# Fitting a minibinder to a DUF3617 protein

A phenylalanine sits on one strand of the target, with a tyrosine and an isoleucine to either side, forming a hydrophobic stretch in a site that also holds several acidic side chains. The target is a DUF3617 family protein from Acidithiobacillus, and the binder is a helical minibinder of 63 residues.

Target sequence: MRLVQTALIMLTLAGPVLVHAATLHRGEWKATTRAAQGVQETYTYCDRGRGWAELINHDAGASCSISHSTVIRSNGHVQFTDKCLLRTPPNGETTTQMHVDMQMSNRGRAFHATITGTGIAGGYQFPISEQVSGHYIGACHQGG

Starting binder: DKKRRNRIVFILLQALIPLLEERKKNGSEKGRKIIRELIDFLRAAVDEDDRREVEIILRRILA

All structures and binding changes here are computed predictions, not laboratory measurements. Each design is made from, and compared with, the best one so far, called the parent.

## R4E and I11D

With R4E and I11D, predicted affinity is lower. In the parent, binder Arg4 lies against target Tyr43 and Asn57, while binder Ile11, in the first helix, meets target Thr96, Phe126 and Ile128. The new design cannot be placed reliably, but carboxylates plausibly suit neither an acidic site nor its hydrophobic stretch. The parent stays.

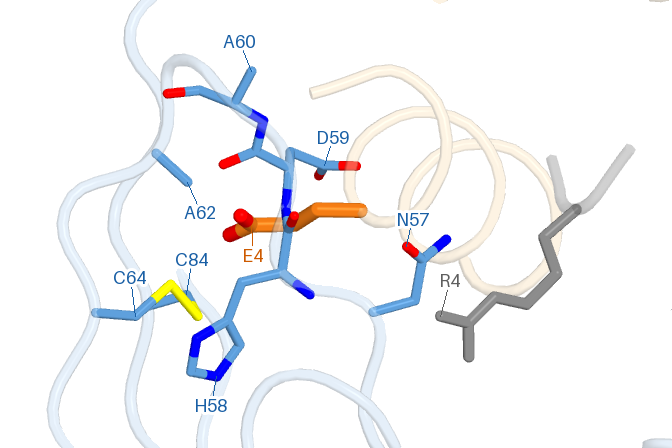
R4E laid onto the parent's pose near target Asn57, His58 and Asp59, with the old side chain gray, the new one orange and target residues blue. Throughout, dashed lines are the polar contacts of just the one model drawn; the discussion ignores those that don't recur across predictions.

## R4L and R7W

R4L with R7W comes out far behind in the prediction. Binder Arg7 normally touches target Met98 and forms a salt bridge with target Glu130. No dependable pose emerges, though removing both positive charges probably weakens attraction to the acidic surface.

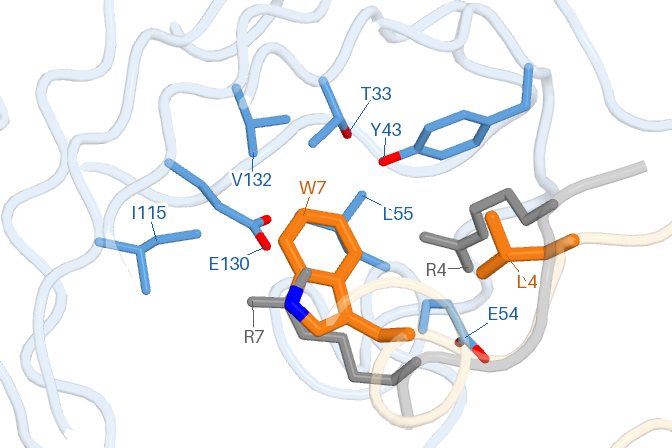
R7W and R4L with target Tyr43, Glu54 and Glu130.

## K3R and I11L

The predicted effect of K3R and I11L is neutral, so neither is kept. Binder Leu11 meets the same target residues as isoleucine, suggesting that either aliphatic shape will serve. In the binder's opening loop, Lys3 only grazed target Tyr43, whereas arginine forms a salt bridge with target Glu28. Binder Arg4 meanwhile loses its contact with Tyr43, which may offset that gain.

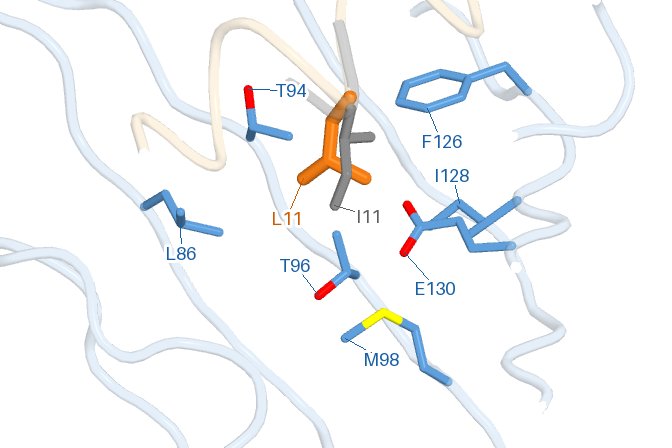
I11L among target Thr96, Phe126 and Ile128.

## I11E and Q14M

The pair I11E and Q14M is computed to be unfavorable, and its pose is uncertain. Glutamate puts a charge where binder Ile11 made hydrophobic contacts, and methionine cannot reproduce the hydrogen bond from binder Gln14 to target Glu130. Either replacement could be responsible.

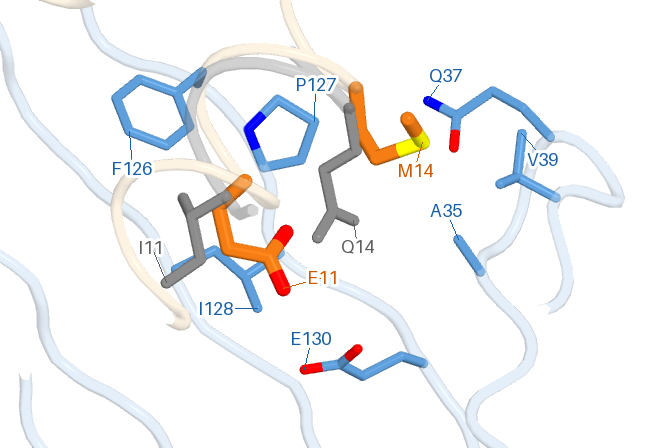
I11E and Q14M near target Phe126, Ile128 and Glu130.

## K3S and R7M

Predicted affinity is lower with K3S and R7M. Binder Lys3 hardly engages the target, so suspicion falls on Arg7: methionine keeps a long side chain but has no charge to pair with target Glu130. There is no reliable pose to confirm this.

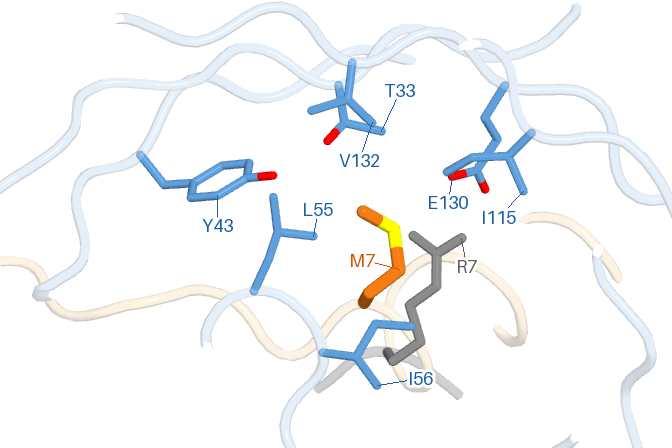
R7M near target Ile56, Ile115 and Glu130.

## A15N and F41W

A15N with F41W comes out behind in the prediction. In the parent, binder Ala15 rests against target Phe126, and binder Phe41, in the second helix, against target Gly92. A polar amide may suit the aromatic ring poorly, or tryptophan may be too bulky; the modelled complex is too uncertain to decide.

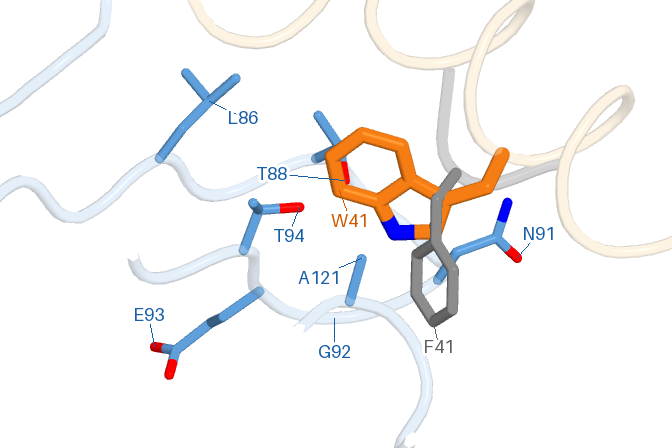
F41W near target Thr88, Gly92 and Ala121.

## R7P

On its own, R7P has a negative predicted effect. Proline lacks both the charge that binder Arg7 offers target Glu130 and a backbone NH, so it may also disturb the backbone hydrogen bond to target Asp59. The binder's placement is again unresolved.

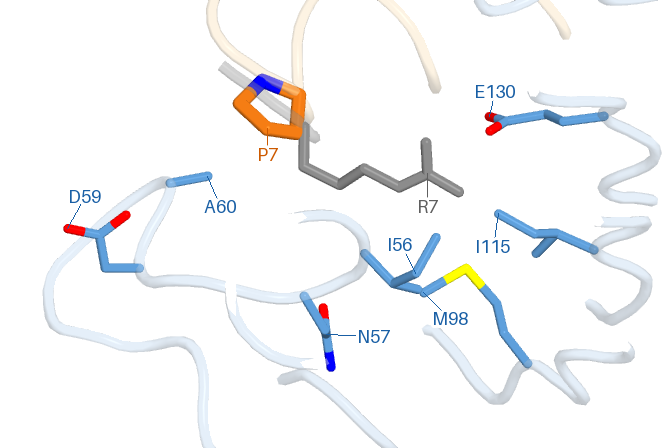
R7P with target Asp59, Met98 and Glu130.

## R7D and L38H

Together, R7D and L38H are computed to be strongly unfavorable. Binder Leu38 only brushes target Ala121 and Tyr124, whereas aspartate at binder position 7 would face target Glu130 with a like charge. Repulsion is a reasonable inference, although no trustworthy pose is available.

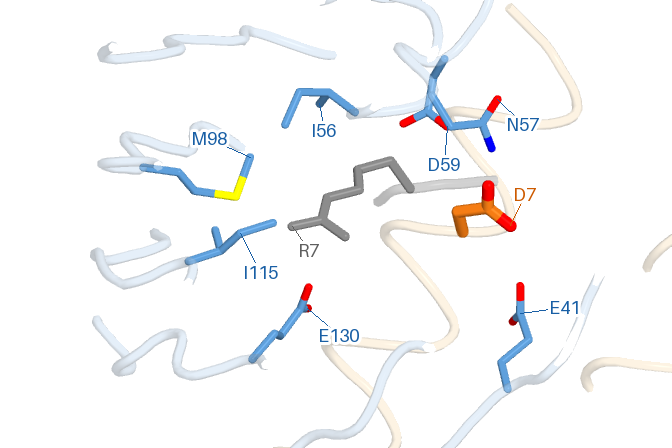
R7D laid onto the parent's pose near target Asp59 and Glu130.

## E21N and F41Y

E21N with F41Y comes out ahead in the prediction and becomes the parent. Binder Glu21 scarcely reached target Gln37, but asparagine forms a hydrogen bond with it. Binder Tyr41 keeps the ring against target Gly92 and extends to target Ala121 and Gly122, small loop residues that leave room for a flat side chain. Either replacement, or both, may account for the gain.

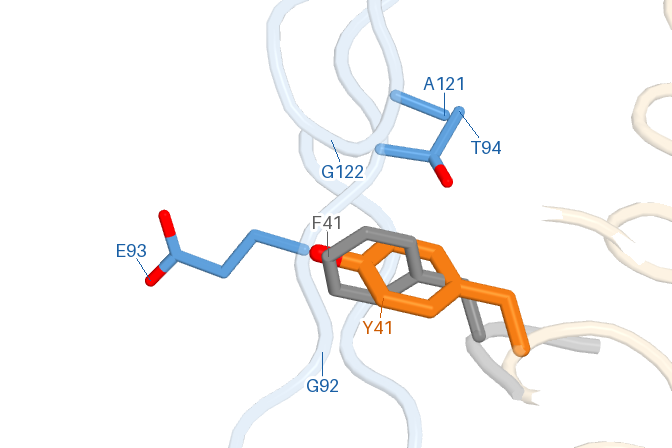
F41Y beside target Gly92, Ala121 and Gly122.

## D1S and F10W

Predicted affinity is higher with D1S and F10W, and both are carried forward. Binder Trp10 covers target Thr33, Val39, Gln40 and Glu41, as phenylalanine did, and adds a hydrogen bond to target Glu130, which a phenyl ring cannot donate. Binder Ser1 settles against target Thr44 more fully than aspartate, and binder Lys2 gains a backbone-to-backbone hydrogen bond there. The contributions cannot be separated.

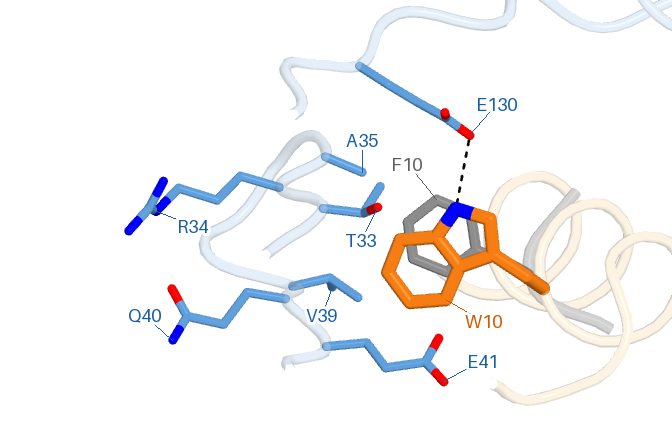
F10W with target Thr33, Val39, Glu41 and Glu130.

## I8F and I17Y

For I8F and I17Y, the predicted effect is negative. Binder Phe8 keeps target Leu86 and Thr94 and reaches Ala62, Cys84 and Thr96, but loses isoleucine's backbone hydrogen bond to target Asp59. Binder Tyr17 adds target Gln37 to the existing contact with Val39. Larger side chains can evidently touch more without fitting better.

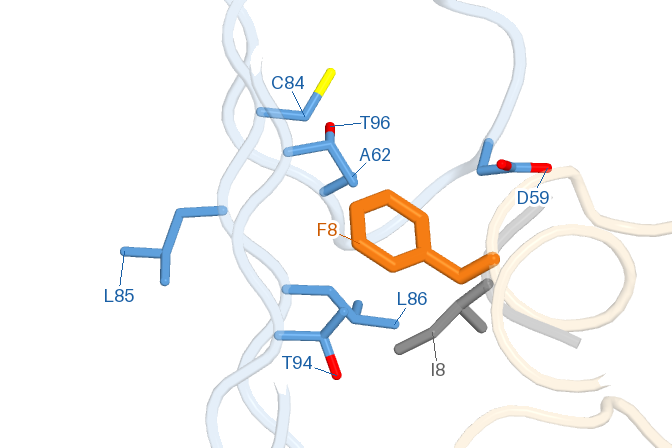
I8F among target Asp59, Cys84, Leu86 and Thr94.

## L19R and Y41H

L19R and Y41H leave predicted affinity about level, and the parent stands. Binder Arg19 gives up leucine's packing against target Tyr124. Binder His41, like tyrosine, hydrogen-bonds to the backbone of target Gly122, and it adds a bond to that of Glu93. A loss at one position may balance a gain at the other.

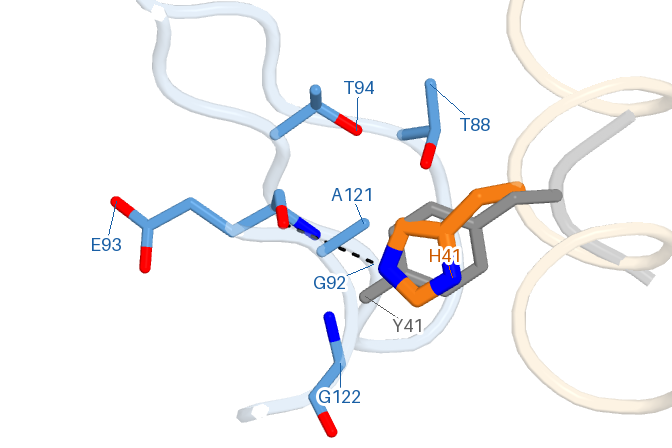
Y41H near target Gly92, Glu93 and Gly122.

## P18H

The single replacement P18H comes out far ahead in the prediction, giving a new parent. Binder Pro18 made only glancing contact with target Gln37; histidine lies against target Tyr124, Phe126 and Pro127. Its ring probably suits this aromatic surface, and removing proline may also regularize the first helix. Farther away, binder Arg4 gains contact with target Tyr45 and a salt bridge with Glu54, while binder Arg5 loses its salt bridge with target Glu41.

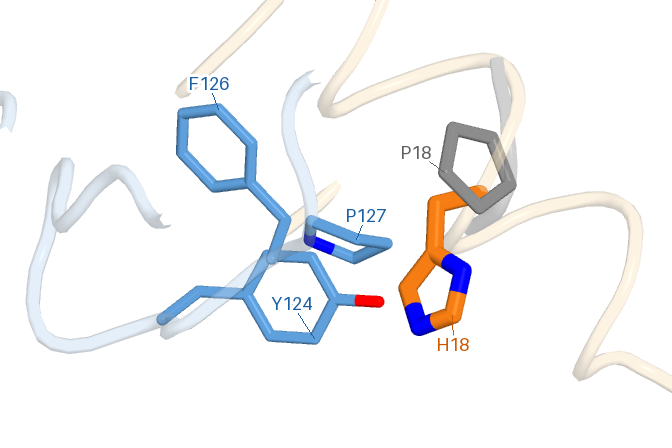
P18H beside target Tyr124, Phe126 and Pro127, with the old binder laid onto the new pose.

## L12N and A44E

Predicted affinity is much lower with L12N and A44E. Both original binder residues touch the target only lightly. Asn12 gains a hydrogen bond to target Thr94, and Glu44 finds no lasting partner, so local contacts explain little. The cost may be indirect, since binder Arg4 loses its salt bridge and Arg5 its backbone hydrogen bonds.

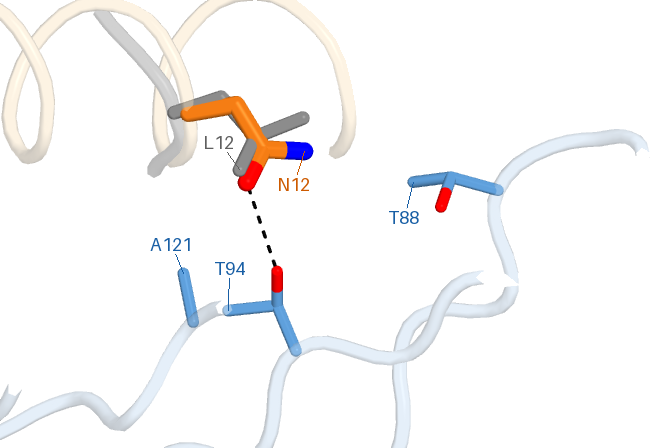
L12N near target Thr88, Thr94 and Ala121.

## W10V and I17Y

W10V with I17Y has a large negative predicted effect. Binder Trp10 spans target Thr33 to Ala35 and Val39 to Glu41, of which the small valine retains only Glu41. Binder Tyr17 adds a hydrogen bond to target Gln37. Uncovering the strands looks costly, but the tyrosine may share the blame.

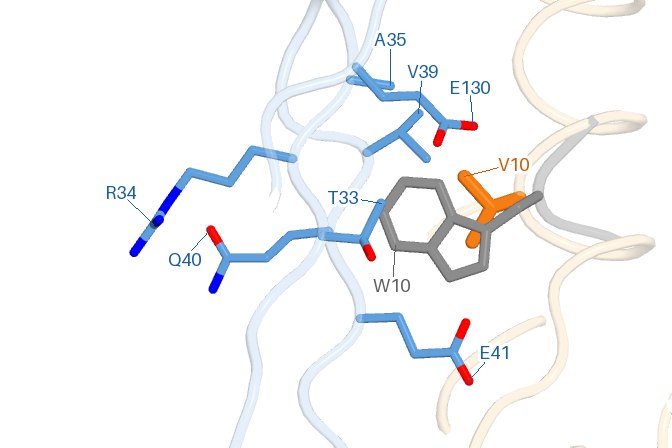
W10V with target Thr33, Ala35, Val39 and Glu41.

## I17Y

I17Y alone is computed to be strongly unfavorable. Tyrosine keeps binder Ile17's contact with target Gln37 and adds Val39, which does not explain the decline. The bulkier ring may shift the binder, because its distant Arg4 loses contact with target His58 and the salt bridge to Glu54. The preceding result therefore cannot be assigned to W10V.

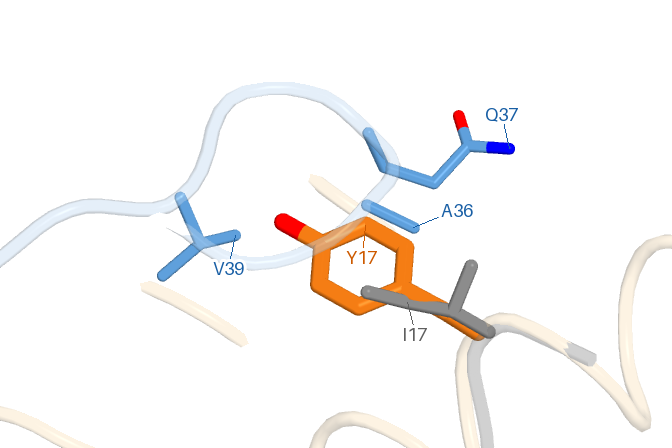
I17Y beside target Ala36, Gln37 and Val39.

## R4G and A44E

The design with R4G and A44E falls far behind in the prediction. Binder Arg4 lay along target Tyr43, Tyr45 and His58, bonded to the backbone of Glu54 and Leu55, and paired with the Glu54 carboxylate. Glycine offers only a backbone hydrogen bond to target Thr44. That loss is a likely cause, though binder Glu44, again without a stable partner, may contribute.

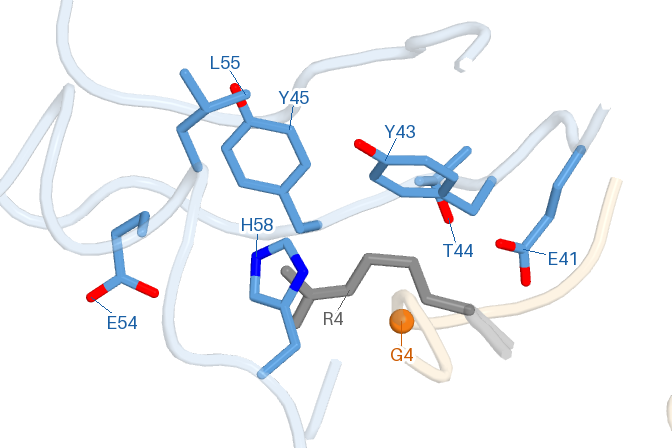
R4G near target Tyr43, Thr44, Tyr45 and Glu54.

## R7P in the current parent

Made in this parent, R7P gives much lower predicted affinity. Binder Arg7 engaged target Ile56, Asp59 and Glu130, while proline holds no persistent contact. Binder Arg4 also loses its bonds to target Glu54, suggesting that the disturbance spreads into the opening loop.

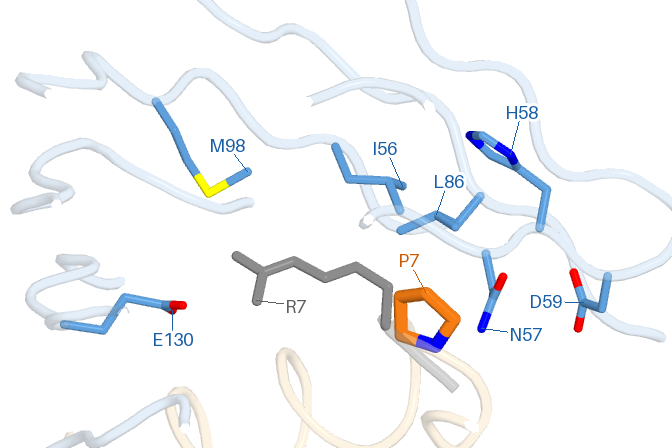
R7P with target Ile56, Asp59 and Glu130.

## R5Y and I17Y

The predicted effect of R5Y with I17Y is strongly negative. Binder Tyr5 keeps arginine's contacts with target Glu41 but not the backbone hydrogen bond to target His58, and binder Tyr17 stays against target Gln37. Because I17Y alone already has a large cost, this design says little about position 5.

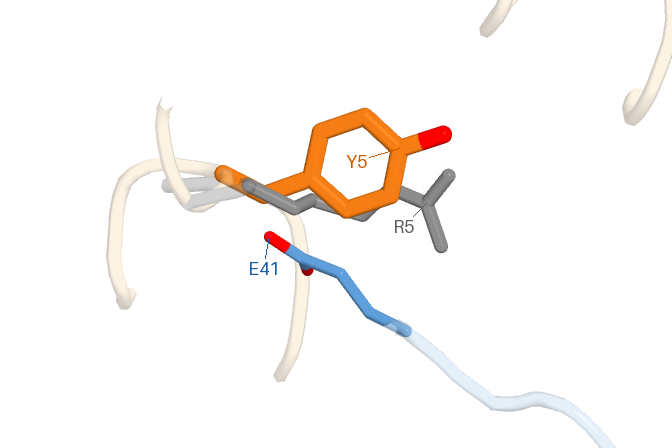
R5Y beside target Glu41.

## The design with D1S, F10W, P18H, E21N and F41Y

The best design overall carries these five replacements. It comes out far ahead of the starting binder in the prediction, and its interface is modelled with confidence.

Final binder: SKKRRNRIVWILLQALIHLLNERKKNGSEKGRKIIRELIDYLRAAVDEDDRREVEIILRRILA

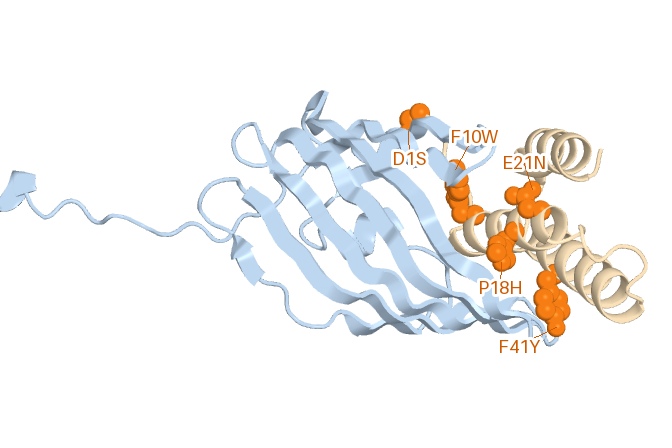
The whole final complex, with the target pale blue, the binder pale orange and side chains that differ from the start as orange spheres.

## What this target wants from a binder

The predictions favor arginine at binder positions 4 and 7, paired with target Glu54 and Glu130. Along the first helix they favor a broad aromatic side chain at 10, isoleucine or leucine at 11, and histidine at 18 against target Tyr124, Phe126 and Pro127. Only the histidine's gain is isolated by a single replacement.

Paired replacements give more tentative support to keeping binder Ile8, Leu12, Gln14 and Ala15, and to an amide at 21 and a ring able to hydrogen-bond, tyrosine or histidine, at 41.

The predictions disfavor acidic side chains at binder positions 4, 7, 11 and 44, although each came with another replacement. Proline at 7 and tyrosine at 17 are computed to be unfavorable on their own. Added contacts seem most useful when they leave the arginine anchors and nearby backbone hydrogen bonds in place.